# Fitting a nanobody to a greasy patch with two charges on a bacterial heme-binding protein

The target is a heme-binding protein from bacteria, and the binder is a nanobody. The surface it covers is mostly oily, built from prolines, aliphatic side chains and a phenylalanine, with a lysine on one side and an aspartate on the other. All structures and binding effects here were computed, none measured.

Target sequence: MLTITRIDRDDAHALIDAAIERSTQIGIPMCIAVADDSGYLVAFDRMDTAKPTSVSIAIDKAFTAAGARNPTSFYAKVSIPGGPAWGIDHSNDGHFTAIPGGIPVLHNDVVIGAIGISGGNSSQDDDVATYAVTHAGPLVGPPQTGGPHRAGTTSPREDEAR

Starting nanobody: QVQLVETGGGLVQPGGSLRLSCTASGFTGVIFYMTWYRQAPGKQRELVAVIQRVGGQTNYTDSVRGRFTISRDNTKNMVYLQMNSLKPEDTAVYYCNVNDTDSWGQGTQVTVSS

Structure prediction before any mutation:
Amino acid sequence: MLTITRIDRDDAHALIDAAIERSTQIGIPMCIAVADDSGYLVAFDRMDTAKPTSVSIAIDKAFTAAGARNPTSFYAKVSIPGGPAWGIDHSNDGHFTAIPGGIPVLHNDVVIGAIGISGGNSSQDDDVATYAVTHAGPLVGPPQTGGPHRAGTTSPREDEAR
Amino acid sequence: QVQLVETGGGLVQPGGSLRLSCTASGFTGVIFYMTWYRQAPGKQRELVAVIQRVGGQTNYTDSVRGRFTISRDNTKNMVYLQMNSLKPEDTAVYYCNVNDTDSWGQGTQVTVSS
Repeated sequence: MLTITRIDRDDAHALIDAAIERSTQIGIPMCIAVADDSGYLVAFDRMDTAKPTSVSIAIDKAFTAAGARNPTSFYAKVSIPGGPAWGIDHSNDGHFTAIPGGIPVLHNDVVIGAIGISGGNSSQDDDVATYAVTHAGPLVGPPQTGGPHRAGTTSPREDEAR
Repeated sequence: QVQLVETGGGLVQPGGSLRLSCTASGFTGVIFYMTWYRQAPGKQRELVAVIQRVGGQTNYTDSVRGRFTISRDNTKNMVYLQMNSLKPEDTAVYYCNVNDTDSWGQGTQVTVSS
């Protein structure tokens, strides 16, 4: 029997808000996906004018980072011809994505989910993903339980999400 | 800016041991994996070992498997390479990296000869 810590809805929206902030700062509209620890989608945002093909790519980056427990940028470097992971992007019915912009979300060194960013070039996508996981507040801050799982009405946005 | 400092190299006889250390500083975000590479004179830089943060999984190039051990100290952002049963073909400059950044340290020379 396993006990699992995983990202909840409020955590996912905190990540998306941070990603939107950075995407706006750099002027690149993005698709932003947050997956749980097993790679299932928890939340998604498509910024206006983001590339339509980035919808599935952002989701696949989040899936890959969550399931592989590693940034998608690792696989971008090791999946080149002659590399030790050549061909890995054929795995998972083609959803394993070896393109930078997917980053696991950690809590106490455990993967609880991942973010996937698509809409710019590889460095821009990775920049936004990195910013989101370092600036999402509750996910990267001290381990504070803040009482029971954000129960009750504490803010207009978070209350409406519960 | 990421700064990488490798130490612990030296001259050792065949069959000997060395322990390399690497300190990473000036990075932002999470280090998900750390690597050791080596470059012999006139050869391309090659991957030697990698350690992943999540689960601590390790991988080695075939020529060092069973002789070298990579380990890390996440609290100090340090990575180590314990090299046992050293052979002359292990002679190289050894480099570490974190998340395979484009930044490289000076490396540390390992020389295995009698």

Numbering runs sequentially along each chain, so it will not match standard antibody schemes. In the starting model, the binder's CDR1 residue F32 sat among target residues P71, I103, P104 and L106, while its neighbor Y33 lay against F74. In CDR2, R53 paired with D109 and V54 rested on R69 and V111. In CDR3, D100 lay against K77. Each mutant below was built on the running best at that point.

1. The first mutant carried G29A/F32L, both in CDR1. G29 made only slight contact with target T134, whereas F32 filled the oily cluster of P71, I103, P104 and L106. The predicted effect was strongly negative, and the starting design remained the running best. The model no longer gave a trustworthy placement, so there were no new contacts to read. Leucine is smaller than phenylalanine and lacks its flat ring, which may have left the cluster poorly filled.

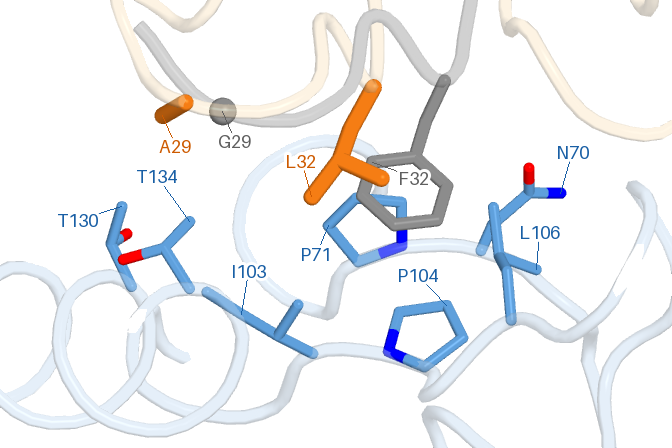
Close-up of G29A/F32L near target residues P71, I103, P104, L106 and T134, with the old side chains in gray, the new ones in orange and the target's in blue. These views use one predicted model apiece and draw its polar contacts as dashes; some don't hold up in repeat predictions, and the text doesn't count them.

2. Next came T28E/Q52G/G55N. T28 in CDR1 and G55 in CDR2 had no steady contact with the target, and Q52 only grazed N70 and F74. This mutant ranked better, and all three substitutions were carried forward. E28 now lay against P148 and hydrogen-bonded to both the side chain and the backbone of H149. The pose shifted too: Y33 gained a hydrogen bond to S73 and contact with K77, while V54 let go of V111. The new polar contacts probably helped, but the three substitutions cannot be separated.

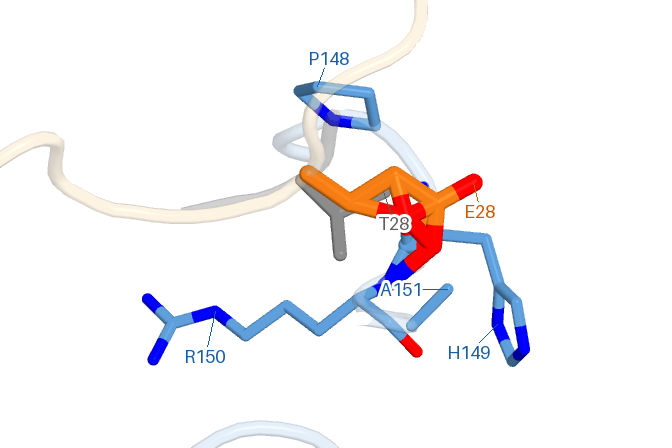
Close-up of T28E beside target residues P148, H149 and R150, with the old binder laid onto the new pose.

3. G29D/Y33F/T101G followed. Y33 packed against S73, F74 and K77 and hydrogen-bonded to S73; G29 and T101 had no steady contacts. Predicted affinity was lower, so the running best stood. F33 kept the packing and added P71, and D29 reached T134, but the hydrogen bond to S73 was gone. Phenylalanine has no hydroxyl to make it, which is a likely part of the loss.

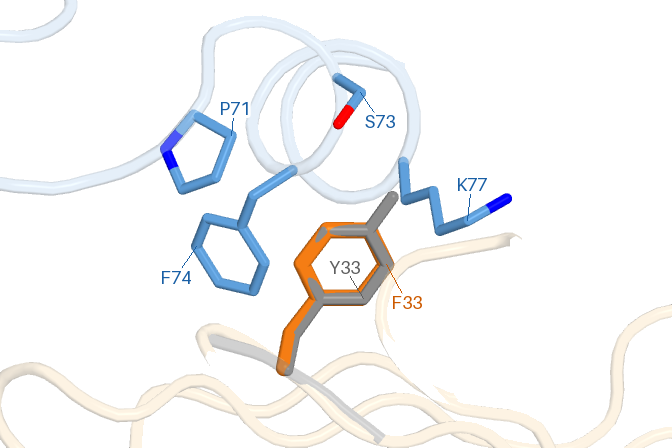
Close-up of Y33F with target residues P71, S73, F74 and K77.

4. G29Q/F32L/D100W spanned CDR1 and CDR3. F32 still packed on P71, P104 and L106, D100 formed a salt bridge with K77, and G29 was idle. The mutant ranked far worse and was dropped, again without a dependable pose. Tryptophan cannot supply the negative charge that K77 had been paired with, and F32L had already featured in one failed mutant, so either change could be responsible.

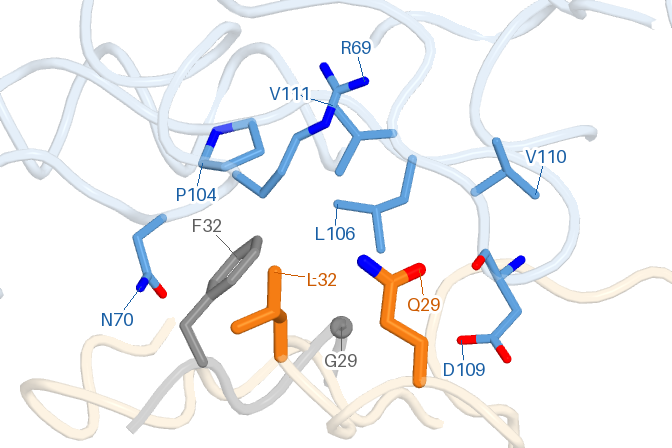
Close-up of G29Q/F32L near target residues P104, L106 and D109.

5. In CDR2, G52R/N59L was tried. G52 merely brushed F74, while the side chain of N59 hydrogen-bonded to the backbone of K77 and packed on V78 and P84. This pair was predicted to impair binding severely, and the running best was kept. No reliable placement emerged, so the contacts cannot show which substitution did the damage.

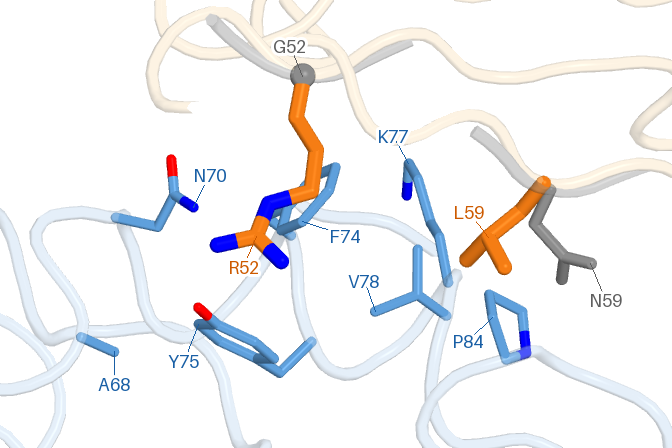
Close-up of G52R/N59L near target residues F74, K77, V78 and P84, laid onto the earlier design's pose.

6. E28L/V54A/N59Y altered three contact residues: E28 at P148 and H149, V54 on R69, and N59 at K77, V78 and P84. The ranking was essentially unchanged, so the running best was not replaced. L28 made only slight contact with T134 and A54 touched nothing steadily, but Y59 packed on V78, G83 and P84. Q57 also lost F74. The larger aromatic surface at 59 may have offset the losses elsewhere.

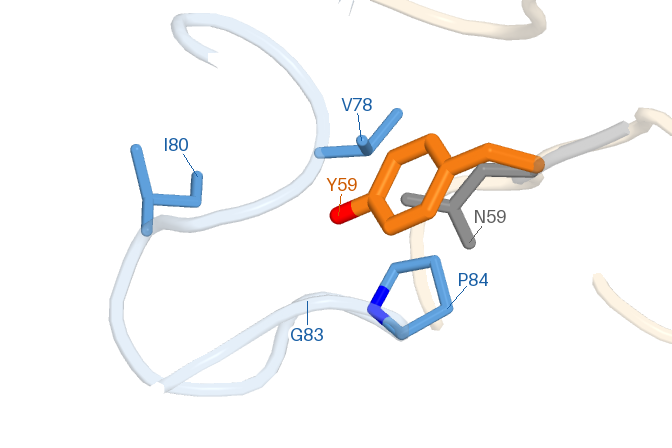
Close-up of N59Y beside target residues V78, G83 and P84, with the old binder laid onto the new pose.

7. G52N/N99Q/T101G paired a CDR2 change with two in CDR3. G52 had only its faint touch on F74, and N99 and T101 had no steady contacts. The modelled interaction got weaker, and the mutant was set aside. Yet N52 hydrogen-bonded to N70 and packed on F74, and Y33 gained P71. The contacts do not explain this result; an added hydrogen bond does not guarantee a better predicted complex.

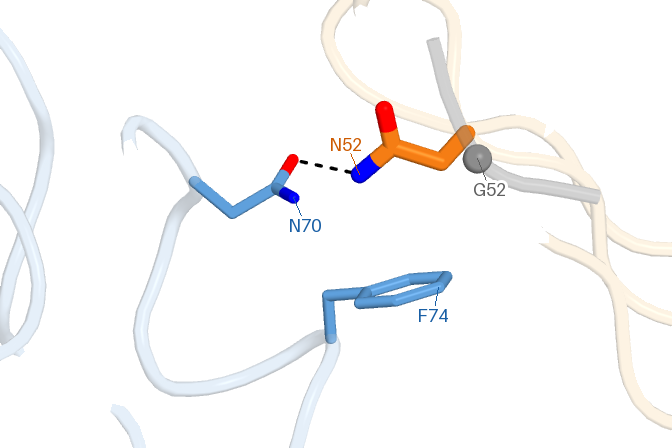
Close-up of G52N with target residues N70 and F74.

8. V30I/Q57E came next. V30 in CDR1 packed on L106, and Q57 in CDR2 packed on F74. The predicted effect was positive, and both substitutions joined the running best. I30 stayed on L106, while E57 hydrogen-bonded to N70 and Y75 and packed on F74 and Y75, in a different overall pose. The new polar contacts of E57 are a plausible cause, though I30 may have contributed.

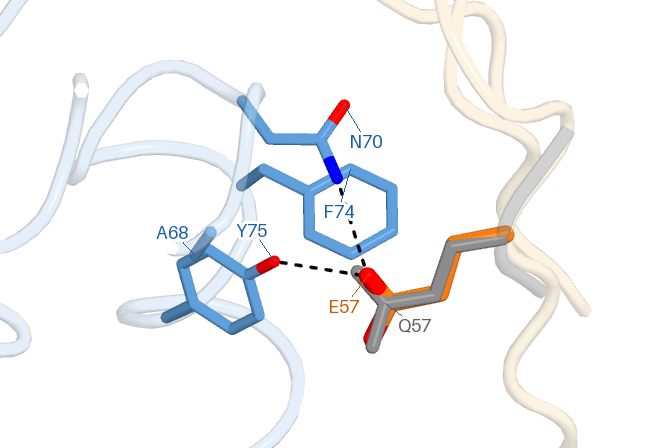
Close-up of Q57E among target residues N70, F74 and Y75, with the old binder laid onto the new pose.

9. Y33N/R53Y/D100S touched three anchors at once. Y33 packed on P71, S73, F74 and K77 and hydrogen-bonded to S73, R53 formed a salt bridge with D109, and D100 formed one with K77. Binding was predicted to suffer badly, so nothing was carried forward. The model lost its confident pose. Neither tyrosine nor serine carries the charge needed to restore those salt bridges, a probable contributor.

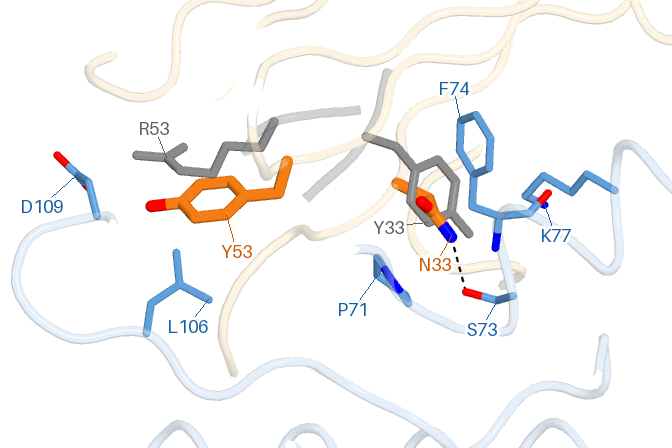
Close-up of Y33N/R53Y near target residues S73, F74, K77 and D109.

10. I30K/E57N revisited the two positions changed in the eighth mutant. I30 packed on L106; E57 held N70 and Y75 by hydrogen bonds and packed on F74 and Y75. Predicted affinity was much lower, and the running best survived. K30 kept L106 and even gained a salt bridge with D109, but N57 retained only F74. Losing E57's polar contacts may have outweighed the new charge pair.

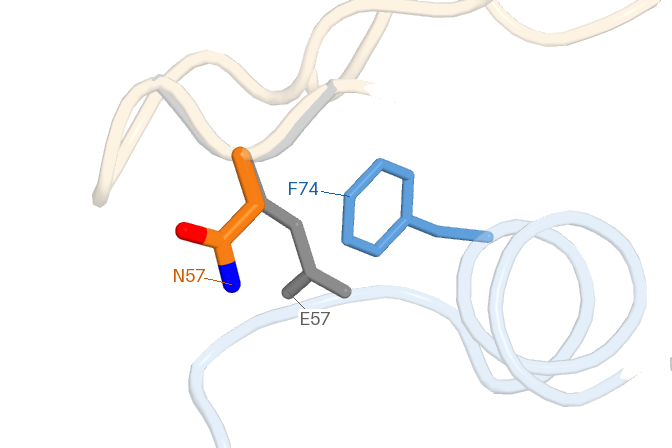
Close-up of E57N beside target residue F74, with the old binder laid onto the new pose.

11. F32T/G52D combined a buried aromatic with a residue at the rim. F32 packed on P71, I103, P104 and L106, and G52 barely reached N70 and F74. The mutant ranked far worse and was discarded, with no credible pose. Threonine is small and partly polar, so it probably fills the oily cluster poorly, though G52D may share the blame.

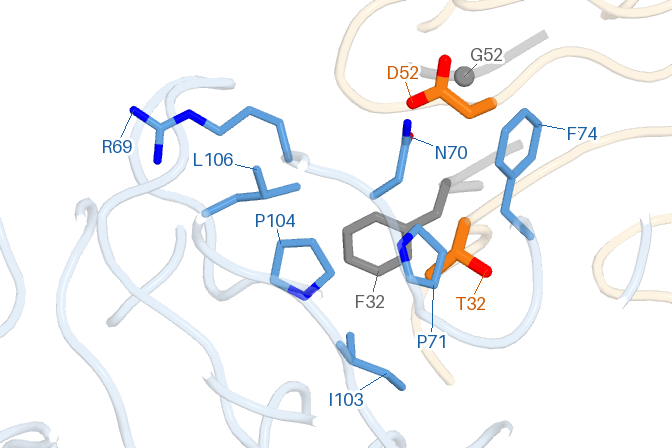
Close-up of F32T/G52D near target residues P71, F74, I103, P104 and L106.

12. E28D/G52P/N59F followed. E28 now formed a salt bridge with R150, G52 still only grazed N70 and F74, and N59 packed on V78 and P84. This mutant ranked worse, leaving the running best in place. P52 and F59 both packed on F74, and F59 kept P84 but not V78. D28 fell back to slight contact with T134, I30 and V54 lost L106, and E57 lost its bond to N70. Aspartate's shorter side chain may explain the lost salt bridge, but not necessarily the wider shift.

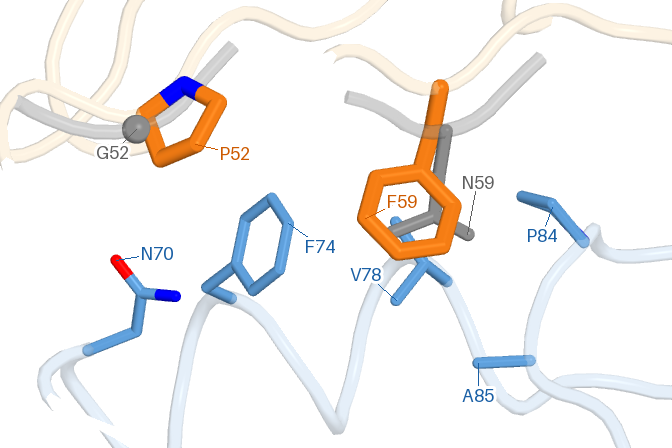
Close-up of G52P/N59F with target residues F74, V78 and P84.

13. G26L/Y33D/D100M was next. G26 made no steady contact, Y33 had its packing and its bond to S73, and D100 was paired with K77. The modelled interaction weakened, and the running best was retained. D33 took over a salt bridge with K77 and M100 packed on S73 and K77, while T35 and Y37 both lost K77. A small charged side chain cannot reproduce tyrosine's broad packing, which may be why the swapped charge did not compensate.

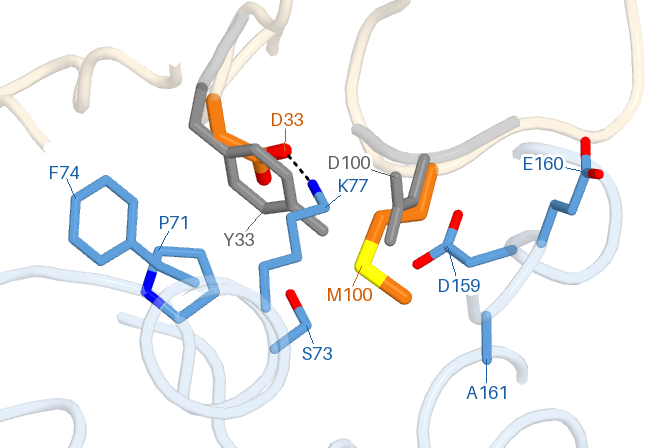
Close-up of Y33D/D100M with target residues P71, S73, F74 and K77.

14. G26N/I30V/N59T made three modest changes. G26 was idle, I30 packed on L106, and N59 packed on V78 and P84. The predicted effect was strongly negative, and none of the changes was kept. V30 and T59 held the same contacts as their predecessors, but E57 lost Y75. That loss may matter, yet the contacts scarcely account for so large a drop.

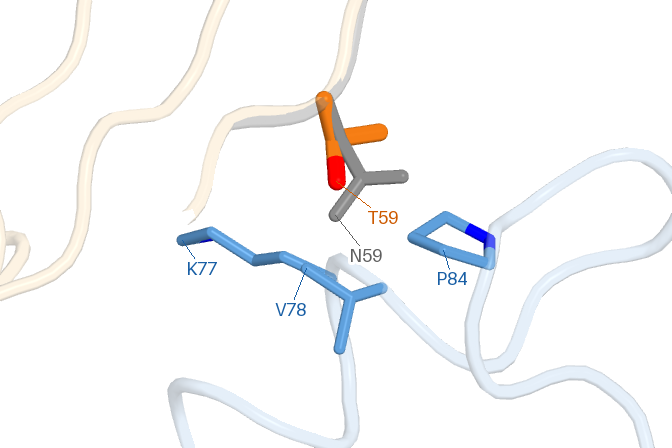
Close-up of N59T beside target residues K77, V78 and P84, with the old binder laid onto the new pose.

15. The last mutant was T58A/N59F, in CDR2. T58 had no steady contact, and N59 packed on V78 and P84. It was predicted to improve binding, and both substitutions were adopted. F59 spread over F74, Y75, V78, P84 and A85, and V50 gained K77, though D100 lost its packing there. Phenylalanine's larger oily surface suits these neighbors, a likely reason for the gain.

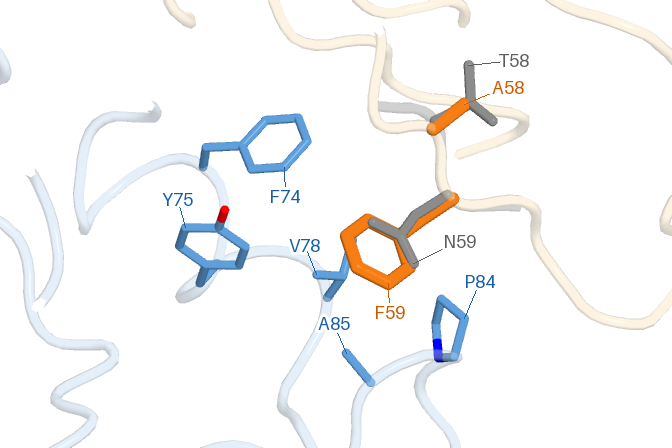
Close-up of T58A/N59F with target residues F74, Y75, V78, P84 and A85.

The overall best was therefore this last mutant, carrying T28E/V30I/Q52G/G55N/Q57E/T58A/N59F relative to the start. It ranked far better than the starting design, with a confidently modelled interface.

Final nanobody: QVQLVETGGGLVQPGGSLRLSCTASGFEGIIFYMTWYRQAPGKQRELVAVIGRVNGEAFYTDSVRGRFTISRDNTKNMVYLQMNSLKPEDTAVYYCNVNDTDSWGQGTQVTVSS

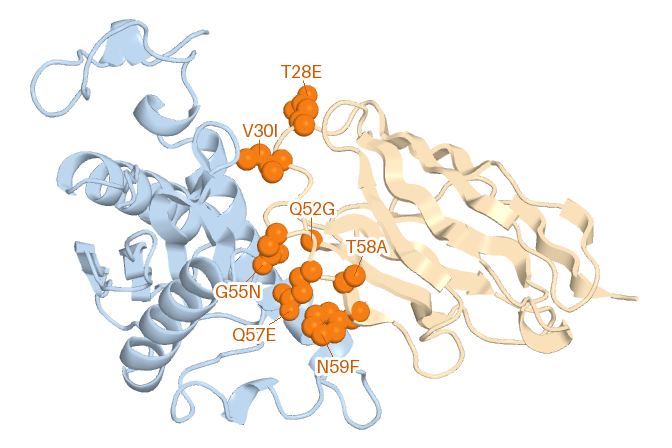
The whole final complex, with the target in pale blue, the binder in pale orange and the side chains that differ from the start as orange spheres.

What does this target want from a binder? The predictions favor a phenylalanine at 32 for the cluster of P71, I103, P104 and L106; mutants with leucine or threonine there all fell far behind. They favor tyrosine at 33, which combines packing on F74 with a hydrogen bond to S73; phenylalanine, asparagine and aspartate each appeared in weaker mutants. Charge should be matched at the edges: R53 faces D109, and D100 faces K77. Every replacement at those two positions came in a losing mutant, though always with other changes.

At 57, glutamate looks best, reaching N70 and Y75 while resting on F74. At 59, a large aromatic is favored if the pose lets it spread across F74, V78 and P84: phenylalanine won in one setting and lost in another, tyrosine roughly held even, and leucine and threonine sat in much weaker mutants. Isoleucine at 30 suits L106, but its own share of the gain is unproven.

Glycine at 52 seems the safer choice, since arginine, asparagine, aspartate and proline all came in weaker mutants. Glutamate at 28 is less certain, because its contacts changed between models and are absent from the final interface. Above all, the predictions advise against shrinking the central aromatics or removing the paired charges, and against judging a substitution by one new contact alone.